Reshaping a nanobody against sporulation protein YabP

Our target is sporulation protein YabP from Eubacteriales, possibly just one domain of it: MEEKVKKPHSLQLENRNGLKMTGVTDVEAFDEECVTVYTDYGCLSISGSALHIDELNIKNGVLQISGEVSALVYSSKKSKEKGFLKRVFGA

Our starting nanobody, numbered sequentially along the chain: QVQLVESGGGLVQAGDSLRLSCAASGRTESILALGWFRQAPGKERERVASILWLSDRTDYADSVKGRFTISRDNAKRTLYLQMNTLKPEDTAVYYCAARDLSRGLYWGQGTQVTVSS

Predicted starting complex, target first:
């Protein structure tokens, strides 16, 4: 199996209310309290309040979030939830 | 605000194929997911297929698995639904939908697909 080059990933949090990231490969979970992001270096859970996506640059996987950030937690084993796409258009 | 416009519907015979398009405009940068829904006369609107904006993760209703394929072209801001081996029970108005990360849910106007025996 060929090993693919990992997309570089970085994040910068300013004043706990502006979060900028690169290397984002997928986004899951959405509400104002939690955003889950995938990178080649793991799954990142972003917890907070009044979270909003300010900008998304699909070309480079660049993501900017505003709102109050209370936690950033990386996990290496979180499987992407199969049921997410069934529920994303519901309540 | 996101605007969605469907096209490609029509009248076809059972066994035929048809490709639907959905053009997205406005603030598409915050779209999380796109999907196709359909509503037959006298029935509730049902989800047909979904896709994430940033990845190729997809999900399909059991009734269309293996026959329908959802895809997107992010450069053209366009969502597609390839419908193969169409059956009369696929007759419905097909709607494009978008969910953004800020709670927005947007619908297109719908395009009619009619499959005759």
């Amino acid at each position: 199996m060929e090993e693919k080059v990992k997309k570089p990933h970085s994040l910068q949090l300013e004043n706990r209310n502006g979060l900028k990231m690169t290397g984002v490969t997928d986004v899951e979970a959405f509400d104002e309290e939690c955003v889950t992001v995938y990178t080649d270096y793991g799954c990142l859970s972003i917890s907070g309040s009044a979270l909003h996506i300010d900008e998304l640059n699909i070309k480079n996987g660049v993501l900017q979030i505003s709102g109050e950030v209370s936690a950033l937690v990386y996990s290496s084993k979180k499987s992407k939830e199969k049921g997410f796409l069934k529920r994303v258009f519901g309540a | 605000q996101v605007q969605l416009v469907e096209s490609g519907g029509g009248l076809v015979q059972a066994g035929d194929s048809l490709r639907l398009s959905c053009a997205a405009s406005g603030r598409t940068e915050s779209i999380l997911a796109l999907g196709w829904f359909r509503q037959a006369p006298g029935k509730e609107r049902e989800r047909v297929a979904s896709i994430l904006w940033l990845s190729d993760r997809t999900d399909y209703a059991d009734s269309v698995k293996g026959r329908f394929t959802i895809s997107r072209d992010n450069a053209k801001r366009t969502l597609y639904l390839q419908m193969n081996t169409l059956k009369p029970e696929d007759t419905a108005v097909y709607y494009c939908a978008a969910r953004d990360l800020s709670r927005g849910l947007y619908w297109g106007q719908g395009t009619q697909v009619t499959v005759s025996s």

Every structure and every effect on binding here comes from computation, and none from experiment.

We begin with L52S in the binder's CDR2, and L101Y and S102R in its CDR3. The old residues have no contacts we can trust, since the starting design cannot be placed reliably. This mutant is predicted to behave as a greatly improved binder, and becomes the parent sequence. Y101 lies against target I53, E55 and L56, R102 hydrogen-bonds to the backbone of target D54, and S52 grazes target D26 and L85. A broad ring over hydrophobic side chains plausibly helps, but the three replacements share the credit.

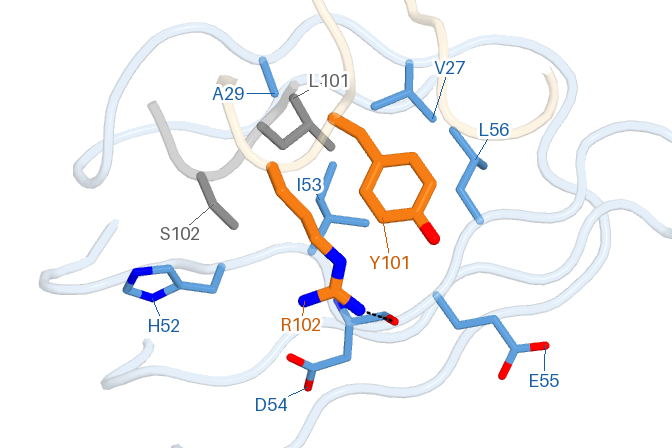
L101Y and S102R beside target I53, D54, E55 and L56, with old side chains gray, new ones orange and target residues blue. Only one of the repeated predictions is pictured each time, with dashes for its possible hydrogen bonds; some don't hold up in repeat predictions, and the text doesn't count them.

Next come L54Y and D59N, both in CDR2. Binder L54 rests on target I58, and binder D59 on target L85 and K86. With these replacements, the predicted association deteriorates sharply, so we keep the parent sequence. The mutant has no dependable docking position. Tyrosine may be too bulky, or the lost negative charge may matter beside the target's lysine.

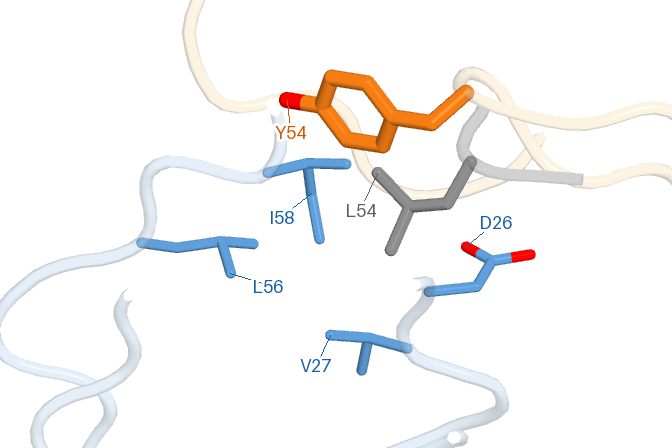
L54Y with target D26, V27, L56 and I58.

Now consider A33V in CDR1 and S50A in CDR2. Binder A33 touches target V88, while S50 sits against target L85 and hydrogen-bonds to its backbone. Together these yield a tighter predicted binder, and we carry both forward. V33 reaches target F30, F84, V88 and F89, and A50 meets target F84, L85 and F89. Nearby, binder S52 gains a hydrogen bond to target D26. On this greasy patch, extra nonpolar contact seems worth more than the hydrogen bond that S50 gives up.

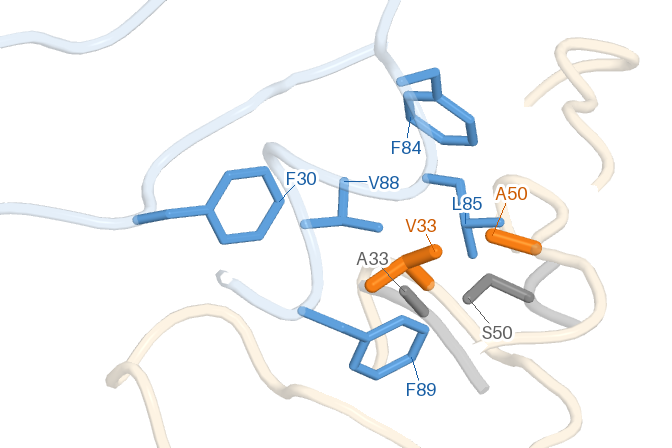
A33V and S50A among target F30, F84, L85, V88 and F89.

Our next mutant combines L32I, Y101V and R103D. Binder L32 touches target F30, and Y101 covers target I53 and L56. Binder R103 runs along target F30, D31 and E32, hydrogen-bonding to the backbone of target L51. In the model, this mutant holds the target far less firmly and finds no settled position. Aspartate probably clashes in charge with the target's acidic loop, and valine offers less surface than tyrosine.

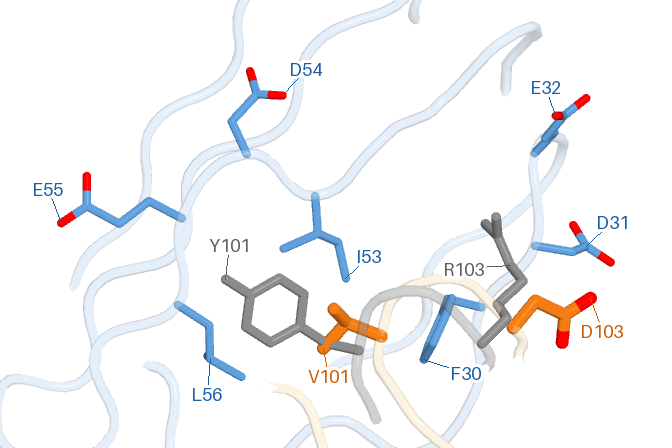
R103D and Y101V near target F30, D31, E32, I53 and L56.

Take L34R, A50P and R103K. Binder L34 only brushes target F89, A50 nestles against target F84, L85 and F89, and R103 lines the acidic loop. The model expects binding to fall steeply, and offers no trustworthy complex. Lysine keeps the charge, but proline could distort the binder's strand, and arginine at 34 could disturb its core. We cannot judge the lysine separately.

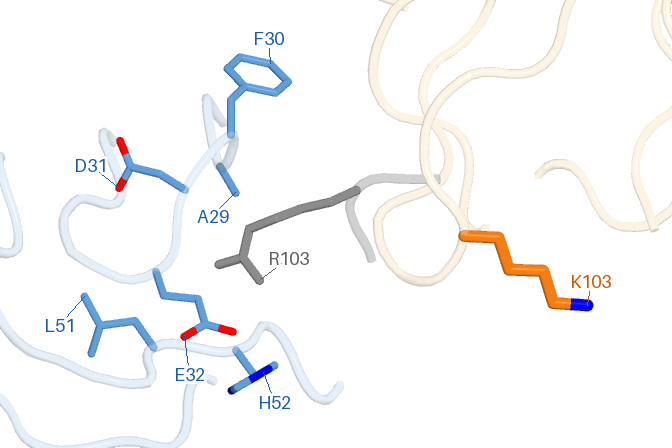
R103K, laid onto the earlier design's pose, with target F30, D31, E32 and L51.

We turn to L34I, S55R and R57E. Binder L34 is at the fringe of target F89, and S55 hydrogen-bonds to target D26. Binder R57 forms salt bridges with target D26 and E28, hydrogen-bonds to target Y38 and leans on target F84. These replacements make predicted binding much weaker, leaving the placement uncertain. The charge reversal is a natural suspect, because glutamate would face the very acids that arginine pairs with.

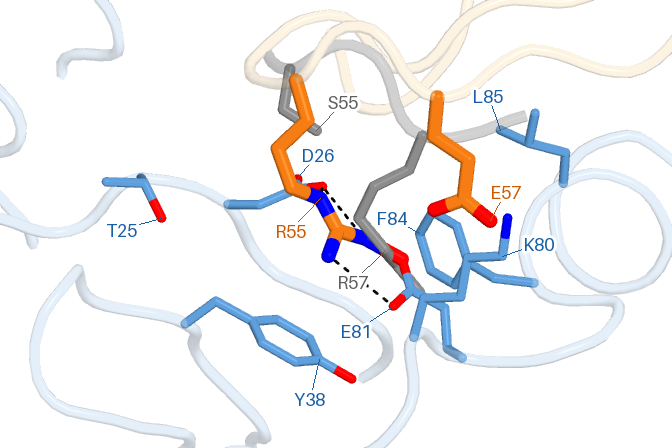
R57E and S55R near target D26, Y38 and F84.

What about S52K with Y101Q? Binder S52 hydrogen-bonds to target D26, and Y101 lies over target I53 and L56. The mutant is predicted to behave as a badly compromised binder, with no convincing fit. Although lysine complements aspartate in charge, it may be too long for a site that suits serine. Glutamine also gives up the aromatic surface.

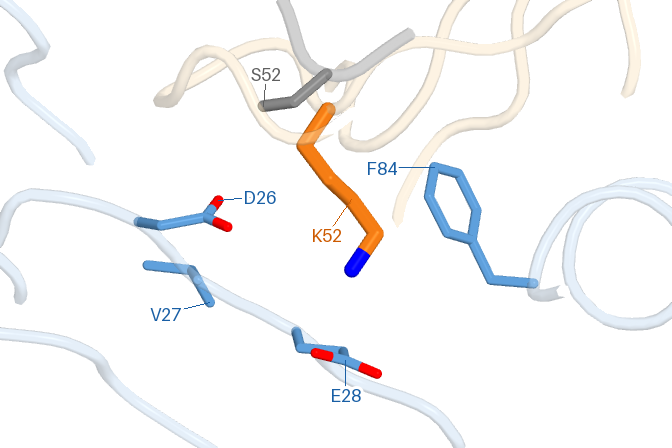
S52K with target D26, V27, E28 and F84.

Then we have R57T and R99N. Binder R57 pairs with target D26 and E28, while R99, in CDR3, lies against target F30 and F89. The computed association deteriorates greatly, and no reliable arrangement emerges. Arginine supplies both a charge and a long side chain that can lie along aromatic rings, and these shorter, neutral residues probably substitute for neither.

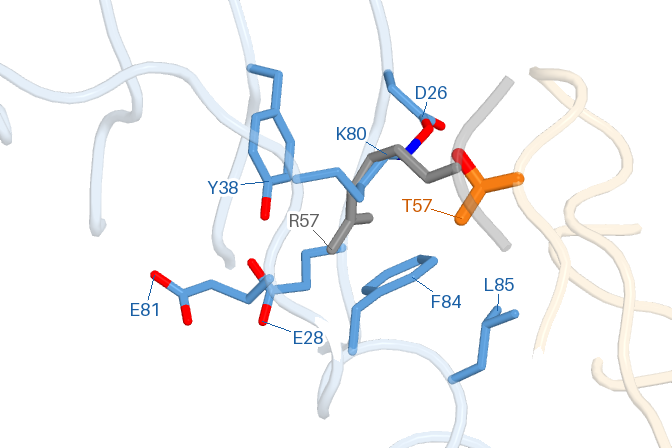
R57T near target D26, E28, Y38 and F84.

L32P and S52Y change the binder residues that touch target F30 and D26, respectively. They yield a far looser predicted binder, which the model cannot dock with confidence. Proline may bend CDR1 out of shape. Tyrosine retains a hydroxyl but on a much larger frame, so crowding at 52 would fit both this result and the lysine mutant.

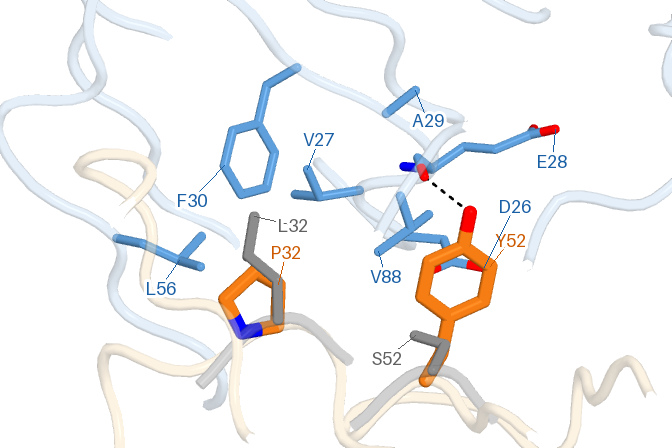
S52Y and L32P near target D26, E28 and F30.

Now try G35Q, I51L and Y101F. Binder G35 and I51 lightly touch target F89 and F84, respectively, and Y101 covers target I53 and L56. This mutant is expected to hold the target far less firmly, although it still docks. F101 keeps the tyrosine's partners and adds target E55, Q35 presses on target F89, and L51 makes no lasting contact. However, binder V33, F37 and R47 lose touch with target F30, F89 and L85, respectively. Perhaps glutamine crowds the hydrophobic patch, though the missing tyrosine hydroxyl could matter too.

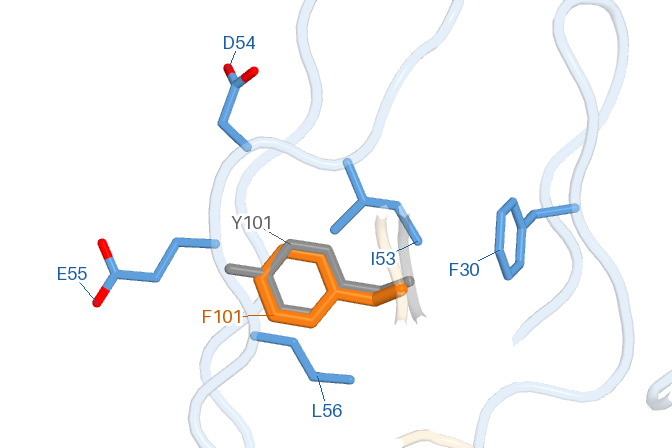
Y101F beside target I53, E55 and L56.

Next are L32F and R99N. Both old binder residues touch target F30, and R99 also reaches target F89. The model expects a large fall in binding, and the mutant's position becomes unclear. R99N has now appeared with two different companions and the same result, which casts suspicion on it without isolating it.

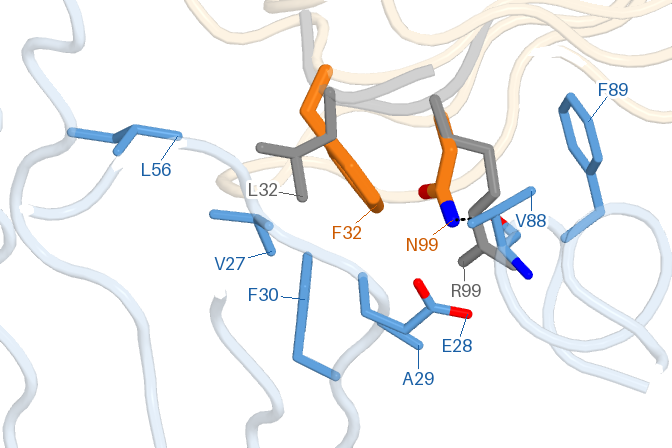
L32F and R99N around target F30, V88 and F89.

Consider L54Y, R57D and R103G. Binder L54 now sits against target D26, V27 and I58, while R57 and R103 each face acidic target residues. The combination makes binding much weaker in the prediction, with no credible complex. Removing both positive charges and adding a negative one probably suits this acidic surface poorly, whatever the tyrosine does.

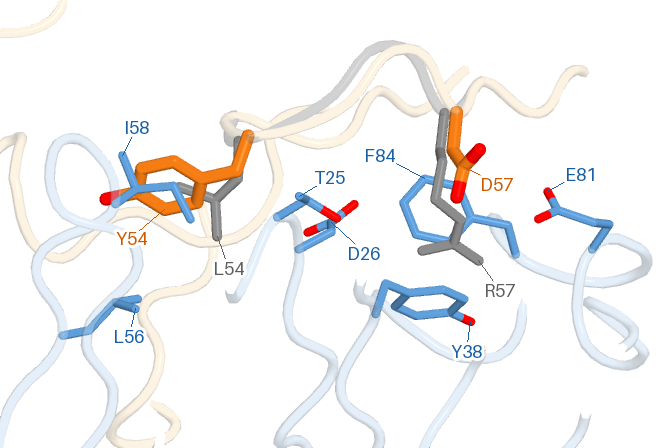
R57D and L54Y, laid onto the earlier design's pose, near target D26, Y38 and I58.

We move to A97N and R99Y in CDR3. Both old binder residues touch target F89, and R99 also meets target F30. This mutant is predicted to behave as a much poorer binder, and cannot be positioned reliably. An aromatic partner for phenylalanines sounds reasonable, but tyrosine may lack the flexibility of arginine, or asparagine may be too polar beside the target's ring.

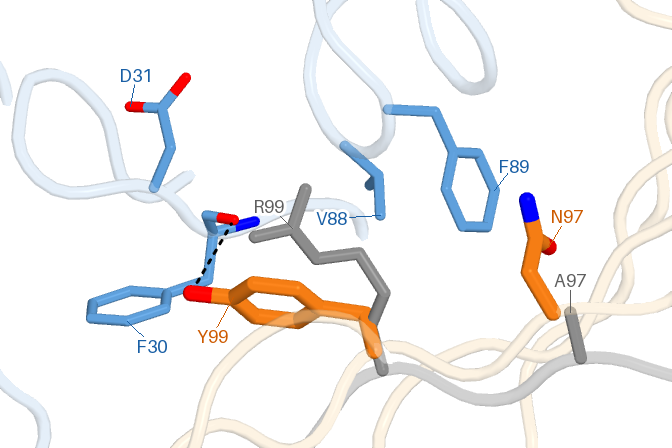
R99Y and A97N with target F30, D31, V88 and F89.

Here are V33Y, L54K and A97T. Binder V33 sits among target F30, F84, V88 and F89, L54 meets target D26, V27 and I58, and A97 touches target F89. The modelled association deteriorates markedly, though a defined complex remains. Y33 hydrogen-bonds to the backbone of target A29 but loses target F30. K54 keeps only target I58, and T97 stays on target F89. Binder L32 also loses target F30, and R57 its salt bridge to target D26. The larger residues at 33 and 54 may be displacing their neighbours.

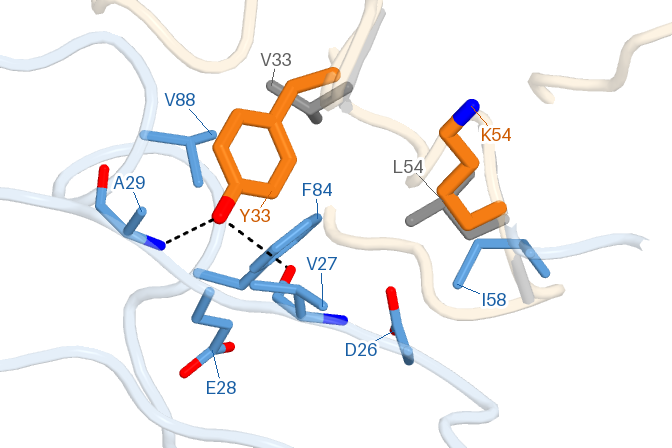
V33Y and L54K near target D26, A29, I58 and F84.

V33A and R103G shorten the binder side chains facing the target's phenylalanine cluster and its acidic loop, respectively. They yield a far looser binder in the calculation, with no dependable placement. An earlier parent sequence docks with alanine at 33, so losing R103 is probably an important part of the damage.

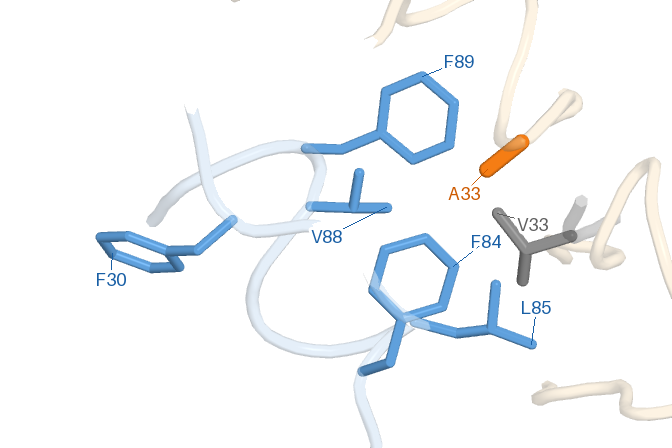
V33A among target F30, F84, V88 and F89.

Now we pair I31L in CDR1 with A97T. Binder I31 has no persistent target contact, and A97 touches target F89. This mutant is predicted to hold the target more firmly, and becomes the parent sequence. L31 likewise stays clear of the target, and T97 remains on target F89, which gains binder R47 as a partner and loses binder L105. Threonine may adjust the packing around that ring, but the contacts do not clearly explain the gain or say which replacement provides it.

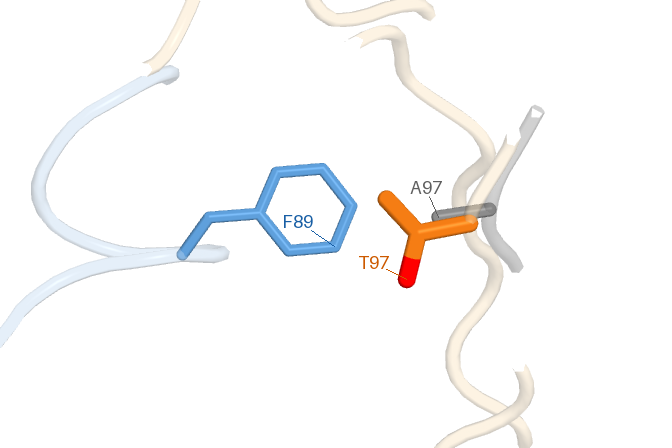
A97T beside target F89.

Take A50S, L54D and T97A. Binder A50 meets target F84, L85 and F89, L54 meets target D26, V27 and I58, and T97 touches target F89. The model expects binding to fall sharply, and finds no secure fit. Two replacements restore residues that docked in earlier parents, which points toward L54D. It would put a negative charge beside target D26 while removing hydrophobic contact.

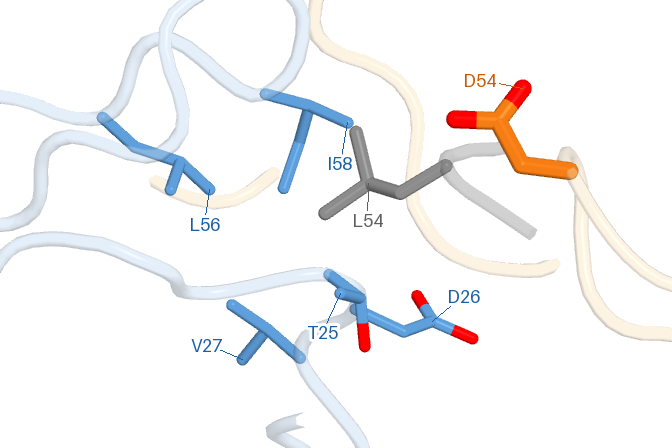
L54D near target D26, V27 and I58.

The best design overall is therefore the I31L and A97T mutant, which also carries A33V, S50A, L52S, L101Y and S102R. It has a confidently modelled interface and far better predicted binding than the start: QVQLVESGGGLVQAGDSLRLSCAASGRTESLLVLGWFRQAPGKERERVAAISWLSDRTDYADSVKGRFTISRDNAKRTLYLQMNTLKPEDTAVYYCTARDYRRGLYWGQGTQVTVSS

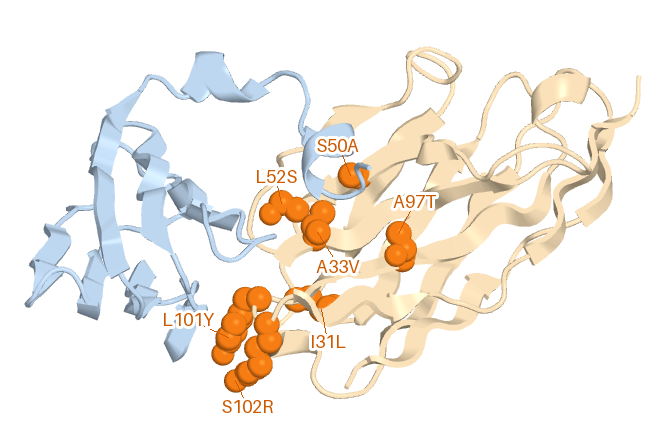
The whole final complex, with the target pale blue, the binder pale orange and side chains that differ from the start as orange spheres.

So what does this target want? The predictions favor nonpolar cover for target F30, F84, L85, V88 and F89. The binder supplies it through L32, a modest valine at 33, alanine at 50 and framework F37, helped by threonine at 97 and the long side chains of R47 and R99. At the edge, binder D59 hydrogen-bonds to the backbone of target F84 and L85.

Around that patch, the predictions favor arginine at binder 57 for target D26 and E28, and at binder 103 for target E32. They favor small serines at binder 52 and 55 to hydrogen-bond with target D26, leucine at 54 for target V27 and I58, and tyrosine at 101 over target I53 and L56.

They disfavor acidic residues at binder 54, 57 or 103, shortened arginines, bulk at 33, 35, 52 or 54, and proline at 32 or 50. Because every mutant changes several positions at once, these preferences remain inferences from computed combinations.